# Minibinder design against a Citrobacter freundii complex tail fiber assembly protein

Target sequence: MDSQFYWSPSLGGFLLASDKQIRLESSTWPADAVEINDAVAATFMSKPAVGQVLGNVNGEPAWVDAYQAGLPRDIDRQNRINTATQYIDSMQWRDKALTGRLGENDLKKYGQWIDYIDELKALDIAEPVTWPYMPE

Starting binder: SRRLTPRLRREFREILRGEYYFPDIEEAEYILVVLYELRRSGAISRRTLFIIQDAIMRLARRQFDDVPPLYALVERLRRRFLRR

Co-folded model of the target and the binder:
Amino acid sequence: MDSQFYWSPSLGGFLLASDKQIRLESSTWPADAVEINDAVAATFMSKPAVGQVLGNVNGEPAWVDAYQAGLPRDIDRQNRINTATQYIDSMQWRDKALTGRLGENDLKKYGQWIDYIDELKALDIAEPVTWPYMPE
Amino acid sequence: SRRLTPRLRREFREILRGEYYFPDIEEAEYILVVLYELRRSGAISRRTLFIIQDAIMRLARRQFDDVPPLYALVERLRRRFLRR
Repeated sequence: MDSQFYWSPSLGGFLLASDKQIRLESSTWPADAVEINDAVAATFMSKPAVGQVLGNVNGEPAWVDAYQAGLPRDIDRQNRINTATQYIDSMQWRDKALTGRLGENDLKKYGQWIDYIDELKALDIAEPVTWPYMPE
Repeated sequence: SRRLTPRLRREFREILRGEYYFPDIEEAEYILVVLYELRRSGAISRRTLFIIQDAIMRLARRQFDDVPPLYALVERLRRRFLRR
């Protein structure tokens, strides 16, 4: 079978078959890599459904429940940080603050969103978390 | 020729730790190009290239809906930058 991809359970990801030789030469080809067909690779390279993440079941890629799989909560934290960052950017609060055009109420909101991001970054995600509430 | 600046070292460290935010897929593409330029100039090893590339792909799968174009890009970059 002339597959484009391999799956590595230990890497938790995909490798290009065309890179196999050069990766072996640099000791970056995982010993557990297995050939997978292109349709399976395409399926698990797509965005997971809500609440699922890419995992490994019996040596094969699979969608697994993020909560029950014990997946590090760093993905969920990062998504919340990204959402907050995109919101701050869309409001142009940084540029308005730098040019003296951000009103006092909006400056307070900007500070609240920065504090929210700082709280997210400070969470101990080794344990189940109560996510801080998004400001509004 | 591309150099491994302190800024790039910090960004790669954040990528390796899973702490880097890609604002869009074009940023991930740009970083992959920079990574291959660094390999061509000898500033990083082949091993470092693939370690960082794997970290970029792991982050991109968490952030973007359509990751296969990144794999097509790295295949083109390998042919362009790593072979004789």

All structures and binding effects described here are computed predictions, not laboratory measurements.

## 1. D to Y at position 54

Benchmarked against the parent (the best design so far), D to Y at position 54 ranks far lower for predicted binding. In the binder's third helix, D54 forms a salt bridge with target R23 and rests against target L11. Tyrosine removes the charge and adds bulk, and the model cannot place this candidate reliably.

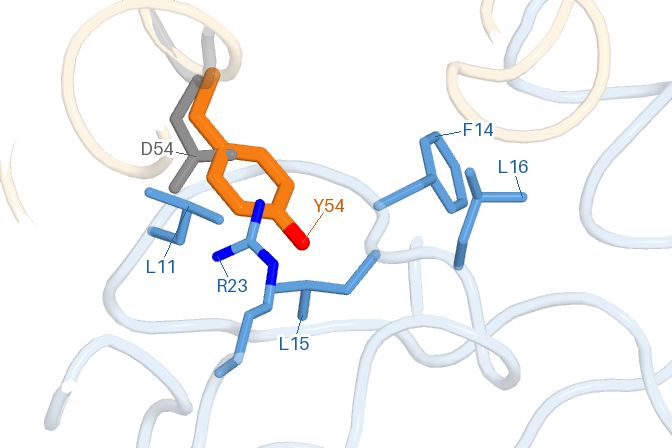
D to Y at position 54, overlaid on the parent's pose near target L11, F14 and R23, with the old side chain gray, the new one orange and target residues blue. The close-ups each come from a single predicted structure, whose polar contacts are dashed; the text counts only contacts that most of the models share.

## 2. R to Y at position 47

The model estimates that R to Y at position 47 greatly diminishes binding. Binder R47, also in helix 3, hydrogen-bonds to the backbone of target S27 and lies against target T28. A rigid ring probably cannot reproduce arginine's reach into that loop, though no dependable pose emerges to confirm this.

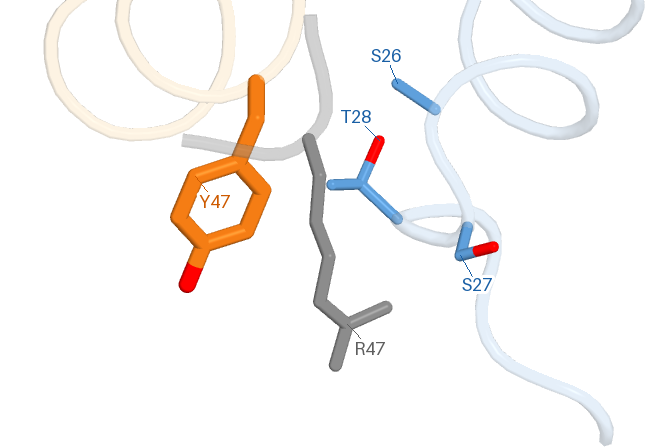
R to Y at position 47, beside target S26, S27 and T28.

## 3. Y to V at position 71

According to the model, Y to V at position 71 decreases binding. From helix 4, binder Y71 covers the hydrophobic target residues F14 and M45. Valine is likely too short to span them, and the candidate's placement becomes uncertain.

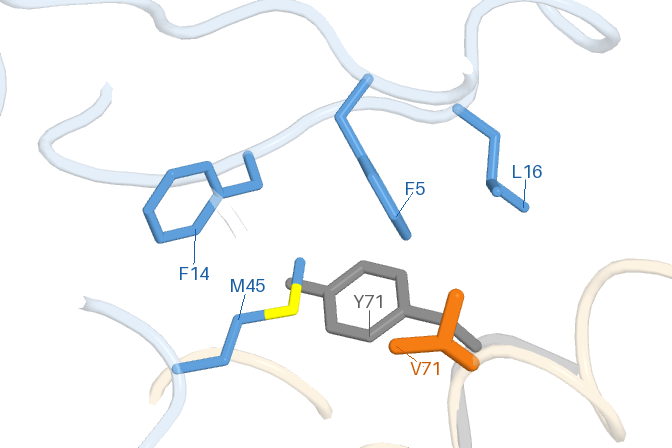
Y to V at position 71, overlaid on the parent's pose near target F5, F14, L16 and M45.

## 4. D to E at position 54

D to E at position 54 brings a large loss in predicted affinity. Glutamate keeps the charge that pairs with target R23, yet yields no trustworthy pose. Since one extra methylene is so costly, the site appears to need aspartate's short reach as well.

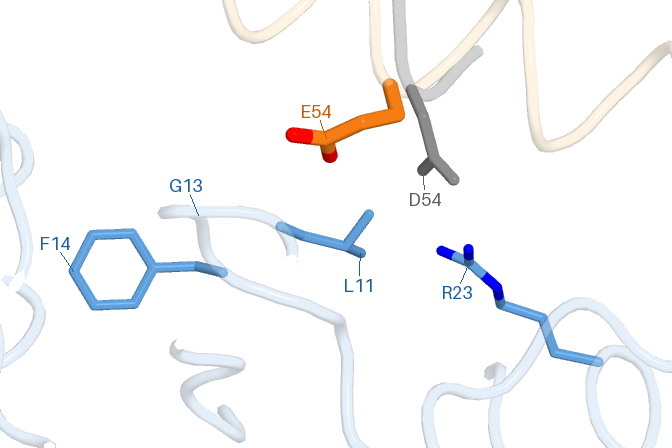
D to E at position 54, near target L11, F14 and R23.

## 5. D to I at position 54 and R to I at position 62

After D to I at position 54 and R to I at position 62, predicted binding is far weaker. Isoleucine cannot form the salt bridge to target R23, while binder R62, late in helix 3, only grazes target I75 and N79 in the parent. The pose is unresolved, and the two mutations' effects cannot be separated.

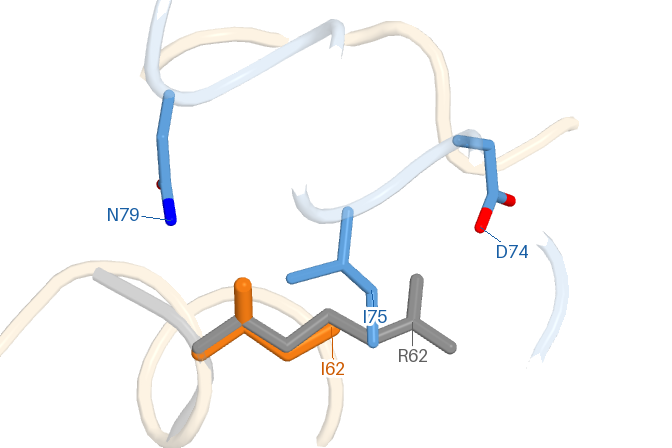
R to I at position 62, overlaid on the parent's pose near target D74, I75 and N79.

## 6. F to A at position 64

Of the parent and the candidate with F to A at position 64, the candidate is predicted to bind far better. Binder F64, in the loop between helices 3 and 4, has no consistent target contact, and alanine only brushes target K47. However, nearby binder V67 now packs against target M45 and forms a backbone-to-backbone hydrogen bond with it. Removing the ring may let the loop settle closer. This candidate becomes the parent.

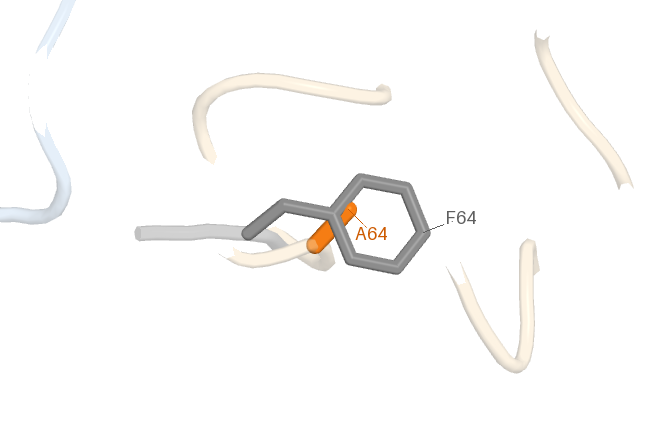
F to A at position 64, with no target residue close enough to draw.

## 7. A to E at position 43 and D to S at position 66

Against the parent, A to E at position 43 with D to S at position 66 ranks higher for predicted binding. Both are loop positions: 43 has no stable target contact either way, and 66 stays at the fringe of target M45 and S46. Binder R61 gains a hydrogen bond to the backbone of target M45, which may explain the gain, but neither mutation can be credited alone. Both carry forward.

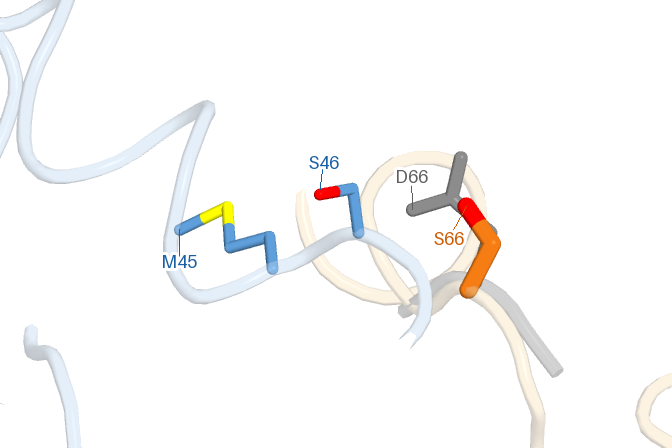
D to S at position 66, with the old binder overlaid on the new pose near target M45 and S46.

## 8. R to A at position 47

The model estimates that R to A at position 47 sharply reduces binding. Alanine loses the hydrogen bond to target S27 and only skims target S26 and T28, and the binder shifts. With both a large ring and a small methyl faring badly, arginine's long, hydrogen-donating side chain looks important.

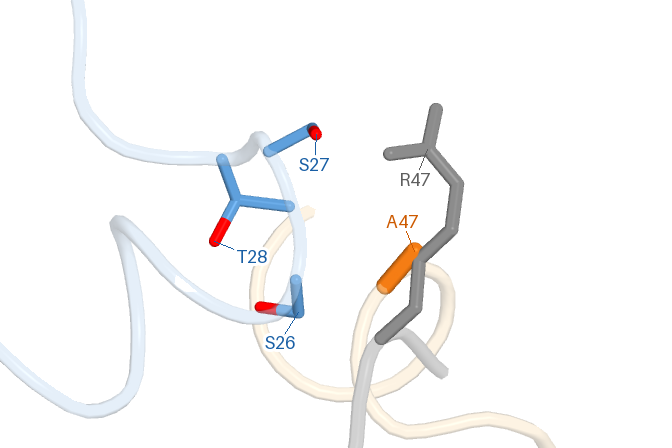
R to A at position 47, beside target S26, S27 and T28.

## 9. R to S at position 61

In the model, R to S at position 61 decreases binding. From helix 3, the parent's R61 hydrogen-bonds to the backbones of target F44, M45 and S46 and packs against target M45 and L54. Serine keeps only the L54 contact, presumably being too short to reach those carbonyls. New contacts from binder R47 to target S26 and binder F50 to target D19 do not compensate.

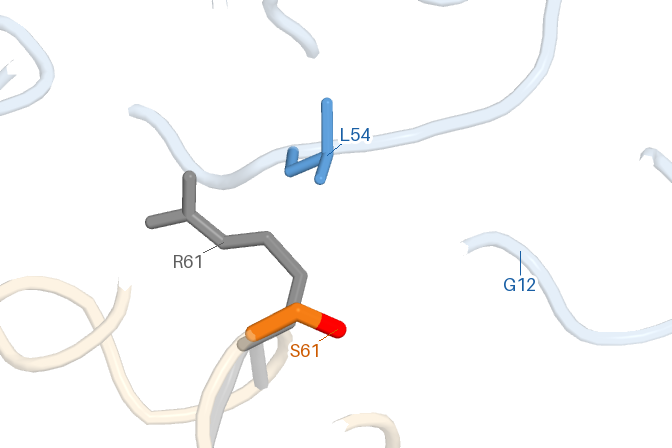
R to S at position 61, with the old binder overlaid on the new pose near target G12 and L54.

## 10. R to I at position 62

R to I at position 62, now alone, gives a large drop in predicted affinity. Either side chain rests on target L71, but the pose moves and binder R61 loses its hydrogen bond to target M45. The branched isoleucine may disturb the end of helix 3 and misalign its neighbor.

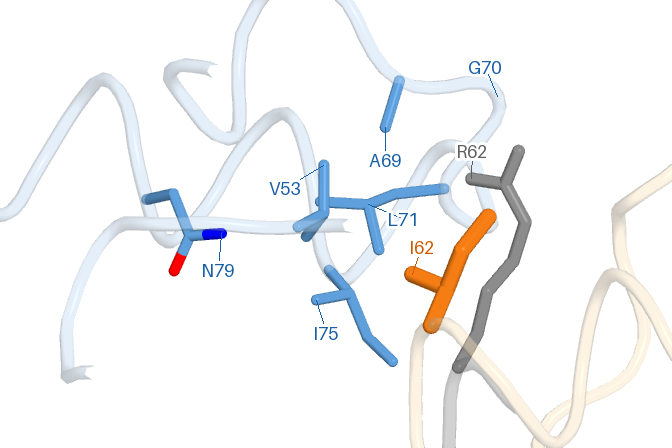
R to I at position 62, near target L71, I75 and N79.

## 11. V to I at position 74

Predicted binding after V to I at position 74 is weaker. Both residues make only glancing contact with target L16 from helix 4. Binder R61, however, trades its hydrogen bonds to target F44, M45 and S46 for one to the backbone of target G12. The added bulk may act indirectly, through packing within the binder.

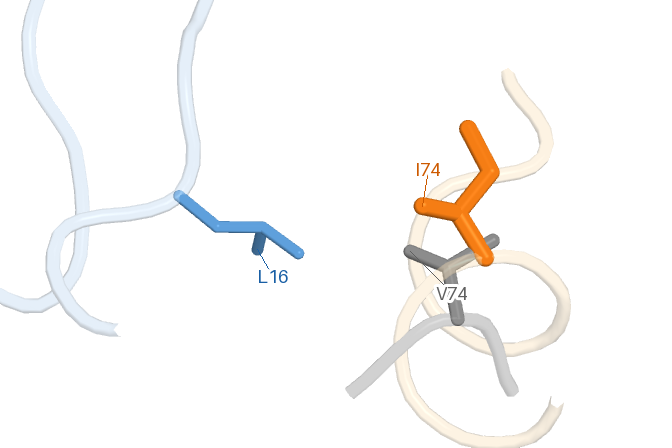
V to I at position 74, beside target L16.

## 12. Q to L at position 63

Between the parent and the candidate with Q to L at position 63, the parent is by far the better predicted binder. Neither residue, at the end of helix 3, holds a lasting target contact. Still, the binder moves, R61 loses its hydrogen bonds to target M45 and S46, and binder V67 loses its bond to target M45. The contacts do not reveal why leucine causes this.

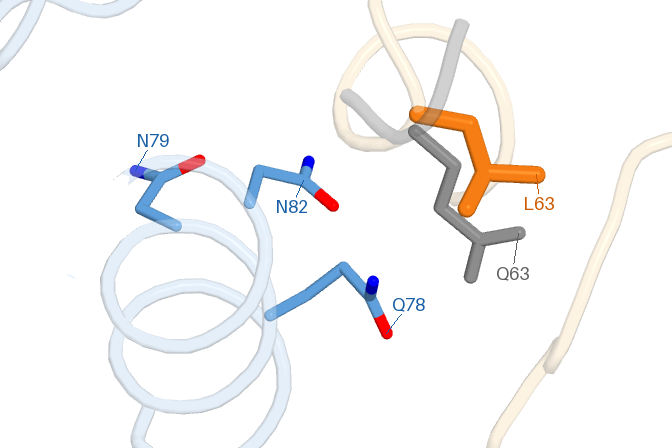
Q to L at position 63, near target Q78, N79 and N82.

## 13. R to Y at position 47

Benchmarked against the current parent, R to Y at position 47 ranks far lower for predicted binding. As in candidate 2, giving up arginine's contacts with target S27 and T28 leaves no reliable pose. The mutations adopted since then do not make up for it.

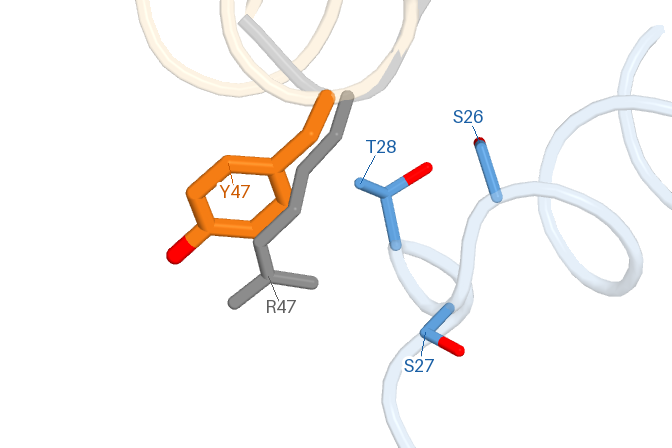
R to Y at position 47, overlaid on the parent's pose near target S26, S27 and T28.

## 14. D to L at position 65

The model estimates that D to L at position 65 boosts binding. In the binder's loop, D65 engages target K47 through a salt bridge, packing and a backbone hydrogen bond. Leucine gives these up and sits only loosely by target M45, S46 and Q86. Meanwhile, binder Y21 gains hydrogen bonds to the side chain and backbone of target N79, and the backbone of binder R62 also bonds to N79. The benefit seems to come from reseating against this target helix. This candidate becomes the parent.

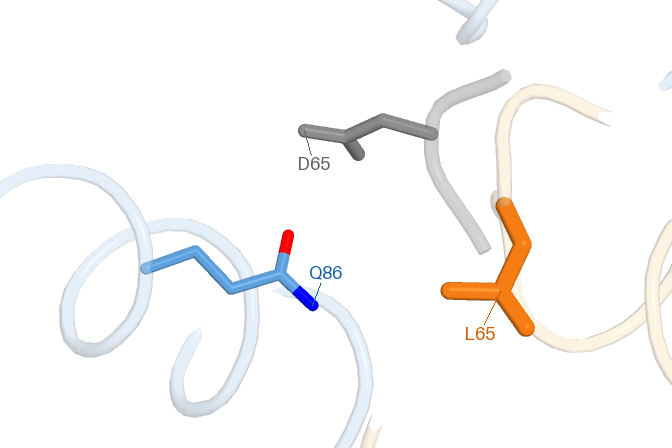
D to L at position 65, with the old binder overlaid on the new pose near target Q86.

## 15. E to A at position 75

According to the model, E to A at position 75 leaves binding about the same. Binder E75, in helix 4, leans on target L16, which alanine hardly reaches. That packing apparently contributes little, and the parent stays.

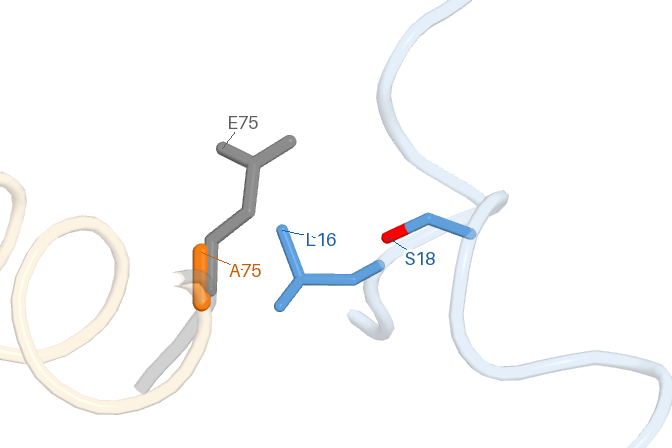
E to A at position 75, near target L16 and S18.

## 16. V to A at position 74

V to A at position 74 gives roughly equal predicted affinity. Contact with target L16 remains marginal, and binder E75 picks up a hydrogen bond to target S18. Together with candidate 11, this suggests the position tolerates shrinking better than growing. The parent is kept.

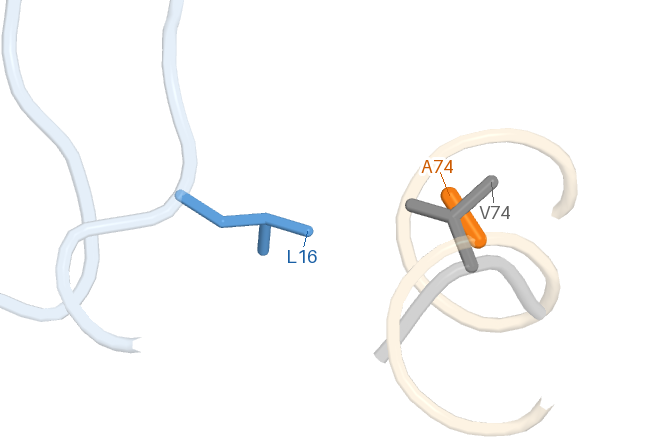
V to A at position 74, beside target L16.

## 17. R to S at position 47 and I to L at position 51

After R to S at position 47 and I to L at position 51, predicted binding is much weaker. Serine bonds to the backbone of target S26 in place of arginine's contacts with S27 and T28, and position 51, one helical turn along, loses its faint touch on T28. Binder R61 gains a bond to target G12, but binder Y21 loses its hold on target I75 and N79. The result fits the other losses at position 47, although the mutation at 51 may contribute.

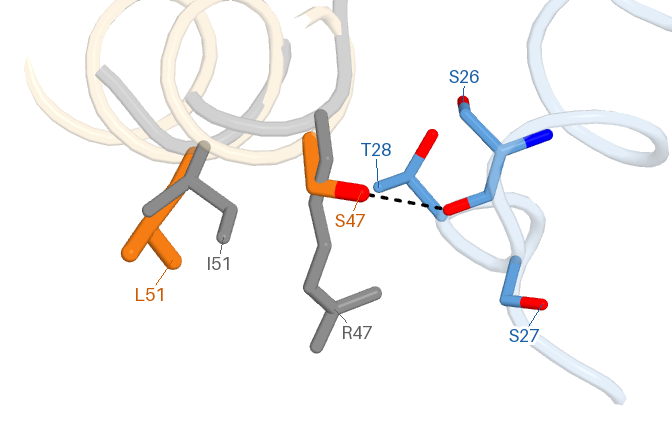
R to S at position 47 and I to L at position 51, near target S26, S27 and T28.

## The resulting design

Best design: SRRLTPRLRREFREILRGEYYFPDIEEAEYILVVLYELRRSGEISRRTLFIIQDAIMRLARRQALSVPPLYALVERLRRRFLRR

Candidate 14 ranks far above the start for predicted binding, with a confidently modelled interface. It carries A to E at position 43, F to A at 64, D to L at 65 and D to S at 66.

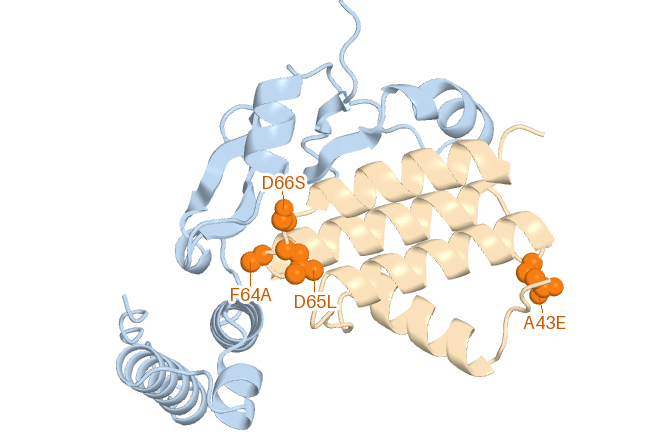
The final complex, with the target pale blue, the binder pale orange and side chains that differ from the start as orange spheres.

## What the predictions favor

On binder helix 3, the predictions favor R47 reaching the backbone of target S27, a short acidic D54 opposite target R23, and R61 donating hydrogen bonds to the backbone of target F44 through S46. On helix 4, they favor a large aromatic at 71 over target F5, F14 and M45.

Other binder contacts appear in the model but are untested by mutation: F50 against target I22 and R23, salt bridges from R46 to target E25 and R78 to target D19, and Y21 against target I75 and N79.

The gains center on the binder loop at 64 to 66, apparently by helping nearby residues meet the target. Alanine is favored at 64, and leucine at 65 even at the cost of a salt bridge. Positions 74 and 75 each tolerate alanine. The predictions argue against replacing R47, D54, R61 or Y71, and against isoleucine at 62 or 74 or leucine at 63, each of which disrupts R61's hydrogen bonds.